The target is a plasmid stabilization protein from Verrucomicrobiota, or possibly one domain of it. Its binding site spans the N-terminal tail, a short strand and a helical surface rich in lysine and arginine. The binder is an antibody Fv.

Target sequence: MTREVRLSAQVIAFAKRLAPEPRRALKQGLKGLQQERGDIRALEANLSGYYRLRVGRHRIIFSYGADGAIDAVFIEERQLVYELFEAQFIKRLKS

Starting binder: VH: EVQLQQSGPELVKPGASVKISCKASGYTFIYFIMNWMKQSPEKSLEWIGEIFLQLDDTTDNQKFKAKATLTVDKSSSTAYMQLKSLTSEDSAVYYCARGQLYYWGQGTSVTVSS VL: DIVLTQSPASLAVSLGQRATISCRASESLRGYPGGGLQWYQQKPGQPPKVLIYAASKLYSGVPARFSGSGSGTDFSLNIHPVEEDDIAMYFCQQNYDDIITFGGGTKLEIK

Structure prediction before any mutation:
Amino acid sequence: MTREVRLSAQVIAFAKRLAPEPRRALKQGLKGLQQERGDIRALEANLSGYYRLRVGRHRIIFSYGADGAIDAVFIEERQLVYELFEAQFIKRLKS
Amino acid sequence: EVQLQQSGPELVKPGASVKISCKASGYTFIYFIMNWMKQSPEKSLEWIGEIFLQLDDTTDNQKFKAKATLTVDKSSSTAYMQLKSLTSEDSAVYYCARGQLYYWGQGTSVTVSS
Amino acid sequence: DIVLTQSPASLAVSLGQRATISCRASESLRGYPGGGLQWYQQKPGQPPKVLIYAASKLYSGVPARFSGSGSGTDFSLNIHPVEEDDIAMYFCQQNYDDIITFGGGTKLEIK
Repeated sequence: MTREVRLSAQVIAFAKRLAPEPRRALKQGLKGLQQERGDIRALEANLSGYYRLRVGRHRIIFSYGADGAIDAVFIEERQLVYELFEAQFIKRLKS
Repeated sequence: EVQLQQSGPELVKPGASVKISCKASGYTFIYFIMNWMKQSPEKSLEWIGEIFLQLDDTTDNQKFKAKATLTVDKSSSTAYMQLKSLTSEDSAVYYCARGQLYYWGQGTSVTVSS
Repeated sequence: DIVLTQSPASLAVSLGQRATISCRASESLRGYPGGGLQWYQQKPGQPPKVLIYAASKLYSGVPARFSGSGSGTDFSLNIHPVEEDDIAMYFCQQNYDDIITFGGGTKLEIK
């Protein structure tokens, strides 16, 4: 089964700022995600309902849309990704 | 229904160029990678390259880098492949195919006659 | 580039019997489980049609008499029972590497 992988504006902008080698690795990870392949883990607790794809030093946060597509919503380095995404998630709940 | 409609057959002379089109319908064009393949009569299929539309990023098989140029027109949901400096070795059927290669165009025959 | 070597190049099988087509990769495809190896059927004048993806998963609408197996470097397509409609060329294809490659093809005929 092949799924659409829709990239958020944050993911697109981040990818375009990467050096050629990590951008190529990210592209390959996103191609694999269309078939749900790669180093994927379901997230828990405050981030339940989201998944992460590991690509080298980066983590891509994604979820499944109601239509069965994959929404790649956030990307960052492994040290920051969960903190920054969780902060944005909490901000949305308060608005 | 997913459809990839390619332009019609080409009969061309050596040294010429040809531009093949692949019009997509039945899905959201920009969310999928577009691939191009060559199939000559006595050879297996060869992958020419791809365009990752959301990133505007092209990957080419090095063998075809000097031969083929891949472009898209997002407003018309159409992918293009231009083949230049044609020789008899370029006579083949060329295909576009979406993403993981589950959906293929009908093929475009290119015949380079001396 | 990952080279895919198919065998045999040509195969003649009686109706109702089993056809087995092999695909060997020049390097292991482990790293993506079942991953990136696909099988196609192609009839004259038509584009390839996918039969099997992820080495062993049957594509939607494909008859269950088609099956795929294998991992690492060695993969097989199995057709049982062979029907007249199965006269075609068969190709394996990998997308483990960022350069996609295809096997050389196997022609299936009915005895």

H: and L: mark the binder's heavy and light chains, each numbered sequentially rather than by an antibody scheme. Residues without a prefix belong to the target. Every structure and change in binding here is computed, not measured. Each mutant is built on and compared with the baseline, the best design so far.

## Mutant 1

With H:Y31D/L:N95L, is the binder predicted to become less sticky? Yes, less sticky, so the baseline stays.

H:Tyr31 in CDR-H1 rests against Glu4 and Arg6, while L:Asn95 in CDR-L3 only grazes Arg37. The mutant has no reliable pose. Aspartate may cost the ring's broad contact and repel Glu4, but leucine could share the blame.

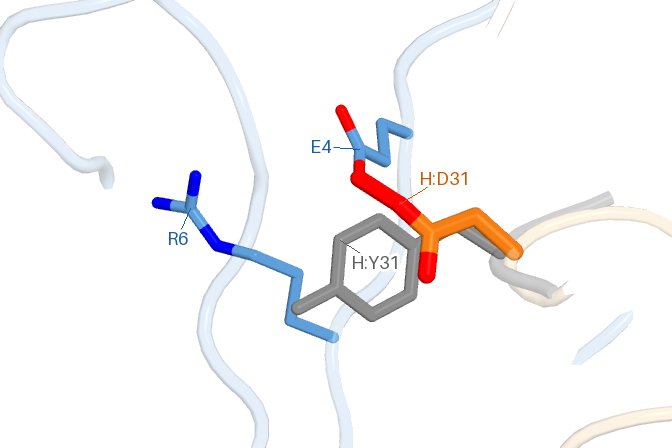
H:Y31D beside Glu4 and Arg6, with the old side chain gray, the new one orange and target residues blue. Throughout, dashed lines are the polar contacts of just the one model drawn; the description keeps to bonds found in a majority of the models.

## Mutant 2

Which way does predicted affinity move with H:Y31N/H:D57Y/H:Q100Y? Downward, and the mutations are dropped.

Besides replacing the H:Tyr31 ring, this removes the salt bridge from H:Asp57 in CDR-H2 to Lys27. It also replaces H:Gln100 in CDR-H3, which hydrogen-bonds to the Lys31 backbone and touches Gln35. The new arrangement is too uncertain to show which change matters.

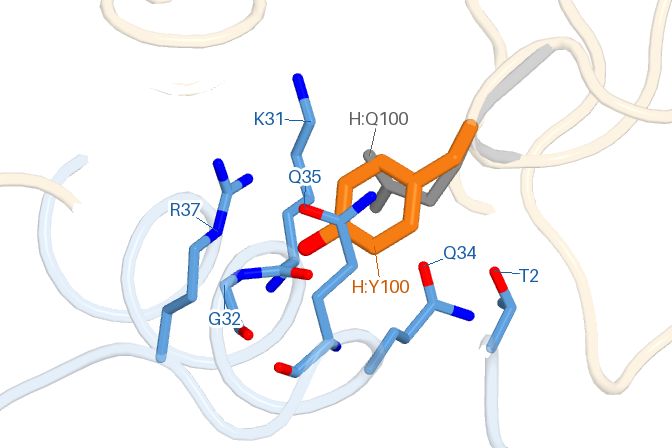
H:Q100Y laid onto the baseline pose, near Lys31, Gln34 and Gln35.

## Mutant 3

Is predicted binding gained or reduced with H:Y31I/H:L55Y/L:D98E? Reduced, leaving the baseline in place.

In the baseline, H:Leu55 lies against Leu7, and L:Asp98 pairs with Arg24 and touches Gln28. Glutamate keeps that charge, so losing the ring at H:31 or crowding Leu7 with tyrosine seems likelier to hurt. Without a dependable pose, this remains a guess.

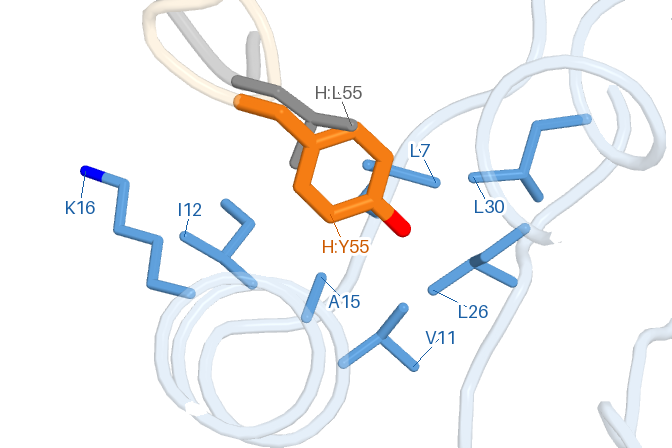
H:L55Y laid onto the baseline pose, near Leu7, Ile12 and Ala15.

## Mutant 4

Does H:E50D/H:F52D make the modelled binder less sticky? Yes, and neither mutation is kept.

H:Glu50 forms salt bridges to Lys27 and Lys31, and H:Phe52 covers Leu7, Lys27 and Leu30. The mutant cannot be placed with confidence. An extra acid might seem to suit a basic target, but here it probably puts charge against leucines, while the shorter acid at H:50 has less reach.

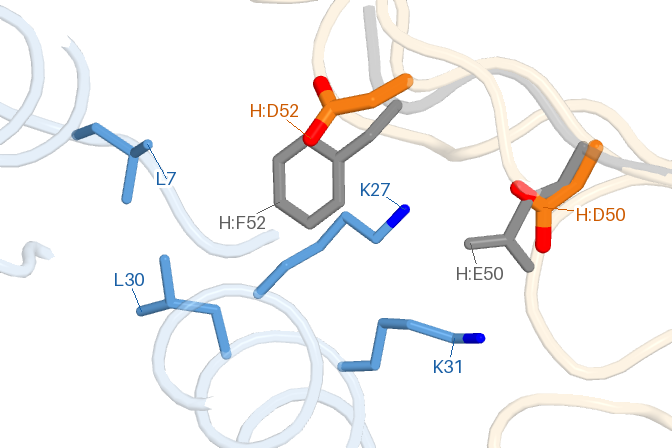
H:E50D/H:F52D laid onto the baseline pose, with Leu7, Lys27, Leu30 and Lys31.

## Mutant 5

Where does computed affinity go with H:Y31R/H:F32Y/H:I33A? Down, so the baseline stands.

These neighboring CDR-H1 residues originally cover Glu4, Arg6 and Lys31. Arginine could pair with Glu4 but also repel Arg6, tyrosine adds a hydroxyl near Glu4, and alanine offers Lys31 little surface. No trustworthy pose emerges to separate these possibilities.

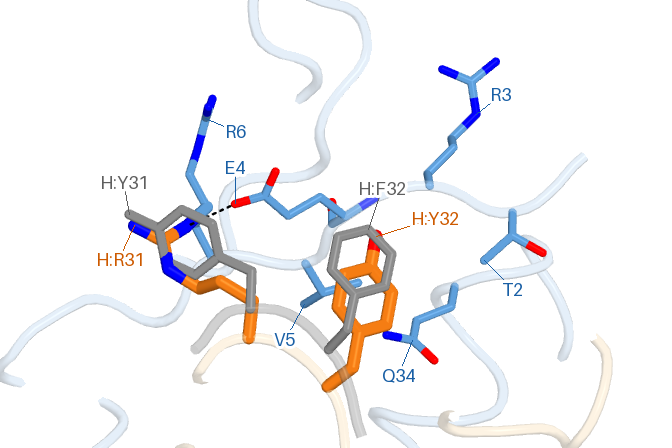
H:Y31R/H:F32Y beside the target stretch from Thr2 to Arg6.

## Mutant 6

Is binding expected to be gained or reduced with H:F52W/L:N95K/L:D98G? Reduced, and all three are discarded.

Tryptophan may be too bulky where H:Phe52 meets Leu7 and Leu30. Lysine brings positive charge near Arg37, and glycine removes the acid paired with Arg24. Each is a plausible cost, though the mutant's contacts are unresolved.

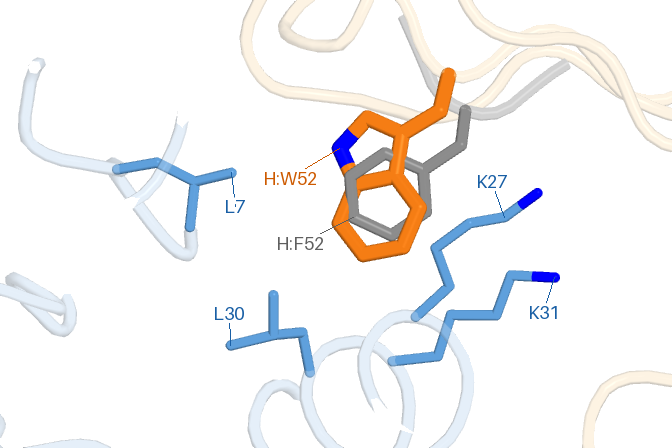
H:F52W with Leu7, Lys27, Leu30 and Lys31.

## Mutant 7

With H:Q100L/L:D98E, is the binder predicted to be less sticky? No, it becomes stickier, and this is the new baseline.

H:Leu100 gives up the hydrogen bond to the Lys31 backbone but still leans on Gln35. L:Glu98 keeps the Arg24 salt bridge and loses touch with Gln28. These contacts do not explain the gain. Leucine may be easier to bury, or glutamate may reach Arg24 more comfortably.

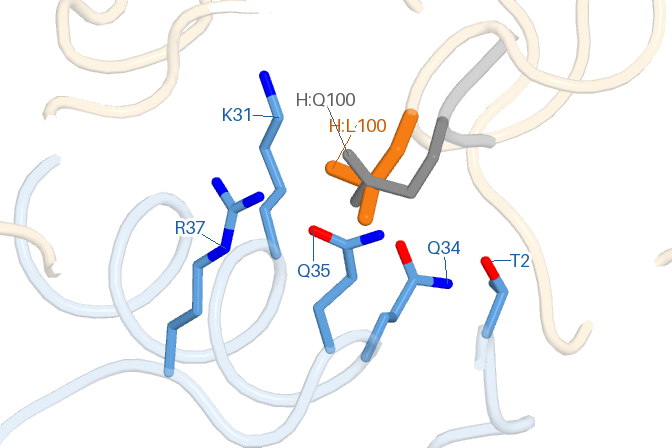
H:Q100L near Lys31, Gln34 and Gln35.

## Mutant 8

Which direction does predicted affinity take with H:F52K/L:P33R? Sharply downward, so the baseline is unchanged.

H:Phe52 lies against Lys27 and Leu30, and L:Pro33 in CDR-L1 brushes Arg37 and Gly38. Both mutations put positive charge beside a positive target residue. Repulsion and the missing ring could explain the drop, although no convincing pose is found.

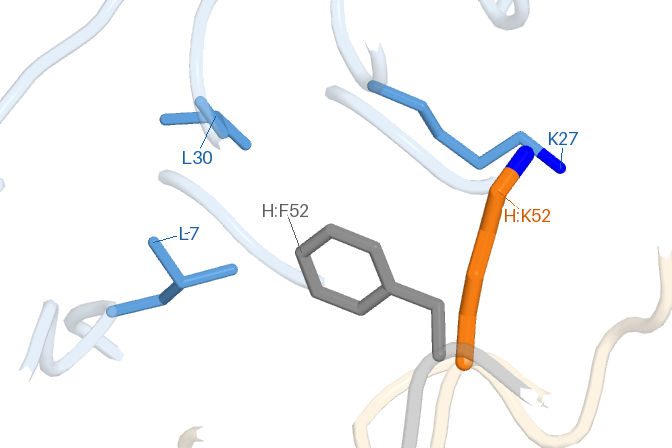
H:F52K laid onto the baseline pose, with Leu7, Lys27 and Leu30.

## Mutant 9

Is modelled binding gained or reduced with H:Q54N/L:E98N? Greatly reduced, and the pair is set aside.

H:Gln54 hydrogen-bonds to the backbone of Val5 and Leu7. Asparagine has the same amide but is one carbon shorter, so it may fall short of the strand. At L:98, it cannot form a salt bridge with Arg24. The mutant's placement is uncertain, and either loss could matter.

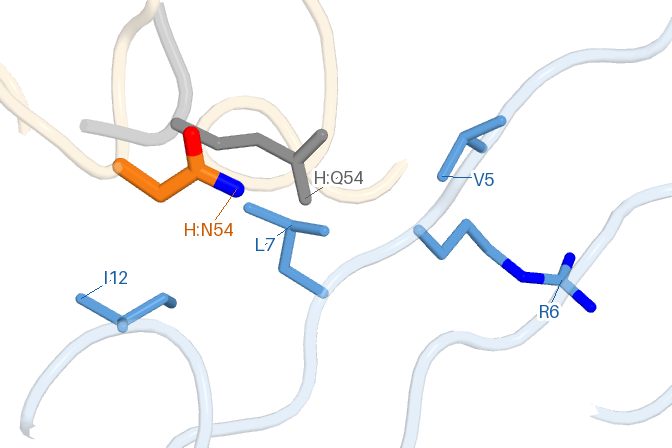
H:Q54N beside Val5, Arg6 and Leu7.

## Mutant 10

Is H:T28H/H:D57Q expected to make the binder less sticky? Yes, far less, and it goes no further.

H:Thr28 only skims Glu4, whereas H:Asp57 now pairs with both Arg23 and Lys27. Glutamine gives up that charge, perhaps with nothing in return, and histidine may fit poorly beside Glu4. With no credible pose, the cause stays open.

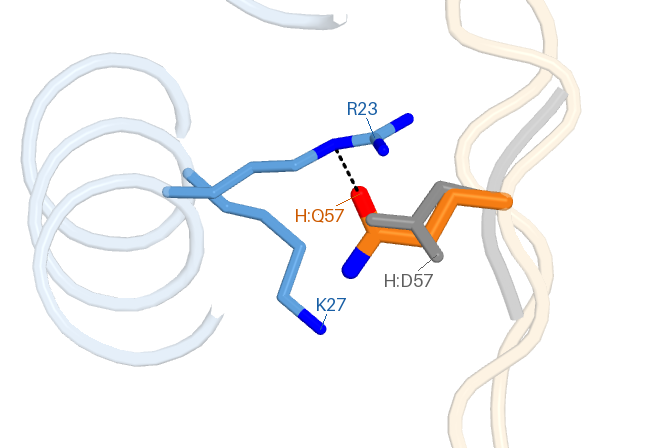
H:D57Q with Arg23 and Lys27.

## Mutant 11

Which way does computed affinity move with H:Y31T/L:G36R? Far downward, so the baseline remains.

Threonine offers Glu4 and Arg6 less surface than tyrosine, and arginine replaces a glycine at the edge of Arg37. The pose is again unreliable. Every replacement of H:Tyr31 has accompanied a predicted loss, suggesting that its ring matters, though it is never changed alone.

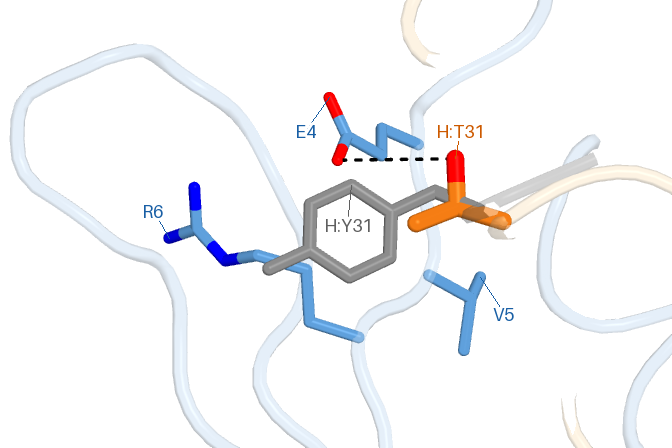
H:Y31T beside Glu4, Val5 and Arg6.

## Mutant 12

Is predicted binding gained or reduced with H:F32L/H:L53I? Gained by a large margin, making this the baseline.

H:Phe32 lay along Thr2, Arg3 and Glu4. In a shifted pose, H:Leu32 makes a backbone hydrogen bond to Glu4 and nestles among Val5, Leu7, Leu30 and Gln34. Its smaller side chain may fit better between strand and helix. H:53 has no steady target contact before or after, but could shape its loop.

Elsewhere, H:Arg98 pairs with Glu4, H:Gln54 reaches Ile12, and the H:Thr58 backbone bonds to Lys27. Contacts from H:Tyr31 to Arg6 and H:Phe52 to Leu30 disappear, as does the bond from H:Gln54 to Val5.

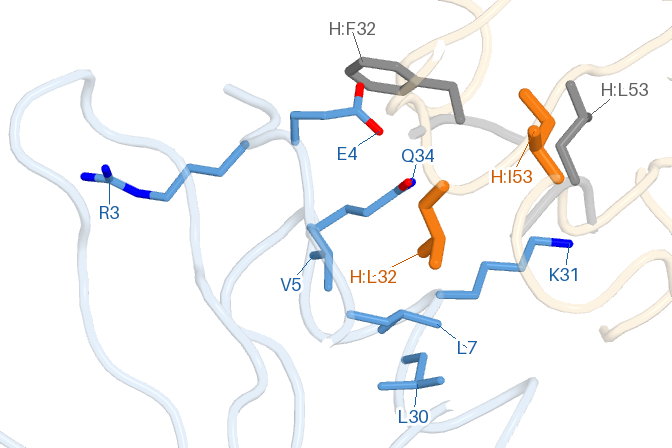
H:F32L/H:L53I with Glu4, Val5, Leu7, Leu30 and Gln34.

## Mutant 13

With H:Y102D/L:N95D/L:I100Y, does the modelled binder become less sticky? No, stickier, and all three mutations carry forward.

H:Asp102 adds a hydrogen bond to Thr2, which tyrosine merely touched. L:Asp95 turns a glancing contact with Arg37 into a salt bridge, and L:Tyr100 hydrogen-bonds to Lys31, which isoleucine hardly reached. Each supplies a polar partner, so the credit may be shared.

The pose shifts again. H:Thr28 bonds to Glu4 and the H:Tyr31 backbone bonds to that of Val5, while H:Leu32 leaves Val5, Leu7 and Leu30.

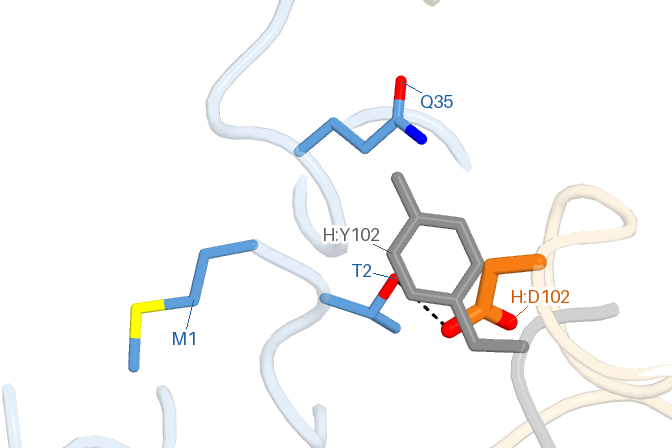
H:Y102D near Met1, Thr2 and Gln35.

## Mutant 14

Where does predicted affinity go with H:Y27M/H:F52Y? It stays about level, and the baseline is retained.

H:27 only brushes Glu4 with either side chain. H:Tyr52 covers Leu7, Lys27, Leu30 and Lys31 just as phenylalanine does, suggesting that a six-membered ring suits this spot. H:Tyr31 loses its hold on Val5 and H:Leu32 leaves Thr2, without evident net cost.

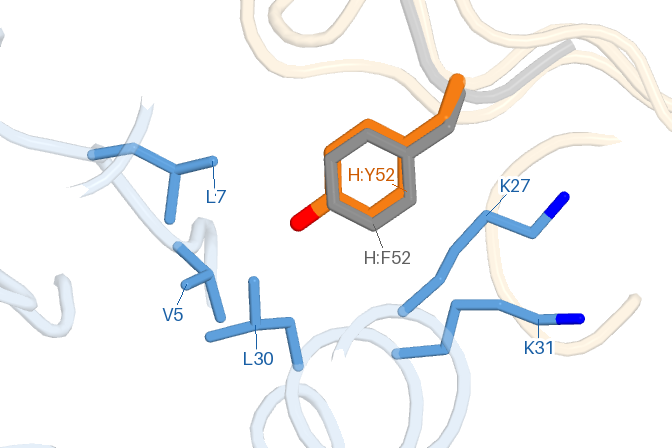
H:F52Y with Leu7, Lys27, Leu30 and Lys31.

## Mutant 15

Is computed binding gained or reduced with H:D102Y/L:G35Y? Reduced, so neither mutation is adopted.

Restoring tyrosine at H:102 trades the Thr2 hydrogen bond for one to Gln35. L:35 remains at the fringe of Arg37. The backbone bonds from H:Thr28 to Glu4 and H:Tyr31 to Val5 also vanish. Aspartate may help seat the target's N-terminal stretch, though the light-chain mutation clouds that inference.

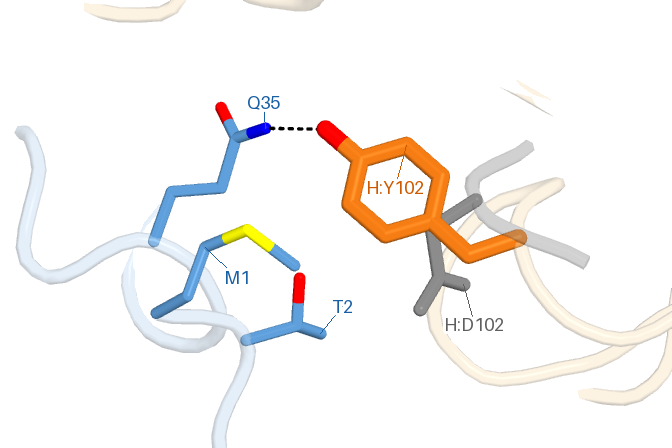
H:D102Y near Met1, Thr2 and Gln35.

## Mutant 16

Is the binder predicted to be less sticky with H:D57F/L:G36S? No, about equally sticky, and the baseline holds.

H:Phe57 gives up salt bridges to Arg23 and Lys27 and instead lies against Lys16 and Arg23. L:Glu98 picks up Lys27, while L:36 still just grazes Arg37. The new contacts may offset the old, so an acid at H:57 appears dispensable in this setting.

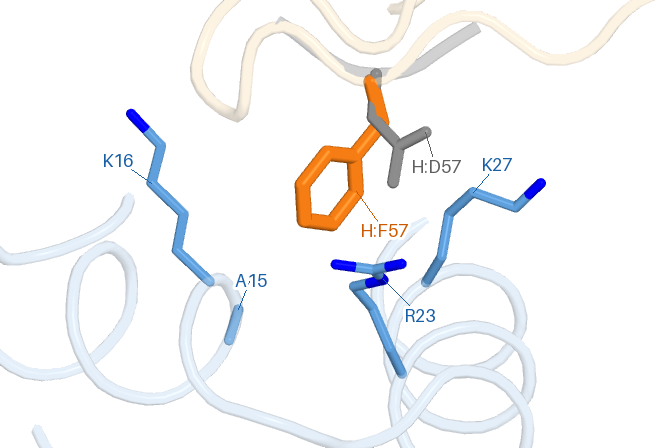
H:D57F with Lys16, Arg23 and Lys27.

## Mutant 17

Which direction does modelled affinity move with H:E50Y/L:Y53T? Essentially nowhere, so the baseline is kept.

H:Tyr50 still touches Lys31 but forms no salt bridge. In the framework, L:Thr53 stays against Gln35 but loses tyrosine's hydrogen bond to the Met1 backbone. H:Phe52 also leaves Lys31. New contacts from L:Tyr100 to Lys31 and H:Leu100 to Arg37 may compensate.

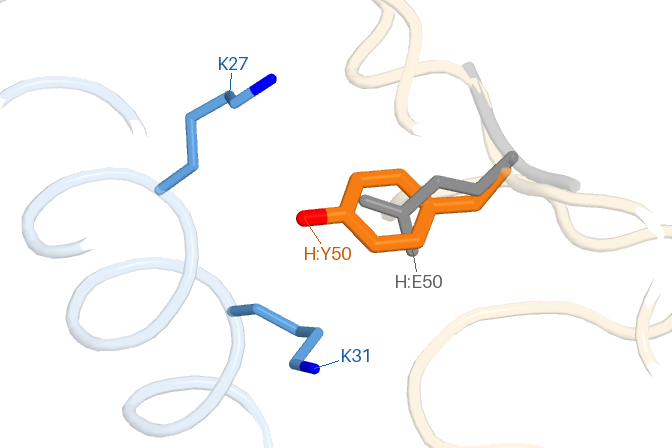
H:E50Y with Lys27 and Lys31.

## What the target wants

Mutant 13 is the best design, with a confidently modelled interface and far better predicted binding than the start. It carries H:F32L/H:L53I/H:Q100L/H:Y102D/L:N95D/L:D98E/L:I100Y.

Final binder: VH: EVQLQQSGPELVKPGASVKISCKASGYTFIYLIMNWMKQSPEKSLEWIGEIFIQLDDTTDNQKFKAKATLTVDKSSSTAYMQLKSLTSEDSAVYYCARGLLDYWGQGTSVTVSS VL: DIVLTQSPASLAVSLGQRATISCRASESLRGYPGGGLQWYQQKPGQPPKVLIYAASKLYSGVPARFSGSGSGTDFSLNIHPVEEDDIAMYFCQQDYDEIYTFGGGTKLEIK

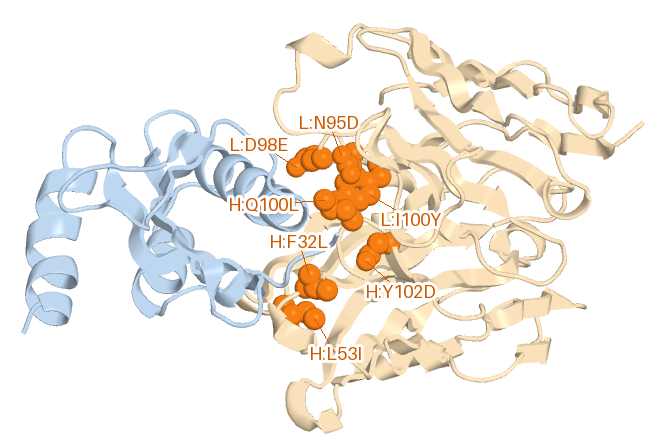
The final complex, with the target pale blue, the binder pale orange and side chains that differ from the start as orange spheres.

Because the mutations come in groups, individual preferences are inferred. Along the target's tail and strand, the predictions favor aspartate at H:102 for Thr2, threonine at H:28 for Glu4, tyrosine at H:31 across Glu4 to Arg6, and glutamine at H:54 to reach the backbone.

Between strand and helices, they favor moderately sized hydrophobic groups: leucine at H:32, H:55 and H:100, isoleucine at H:33, and phenylalanine or tyrosine at H:52 over Leu7 and Leu30.

For the basic surface, they favor acids at L:95 for Arg37 and L:98 for Arg24, with tyrosine at L:100 bonding to Lys31. The acids at H:50 and H:57 seem more negotiable, since tyrosine and phenylalanine, respectively, can stand in within the later design.

The predictions argue against a charged or oversized residue at H:52, losing the H:31 ring, shortening H:Gln54, neutralizing L:98, and adding lysine or arginine near the target's Arg37.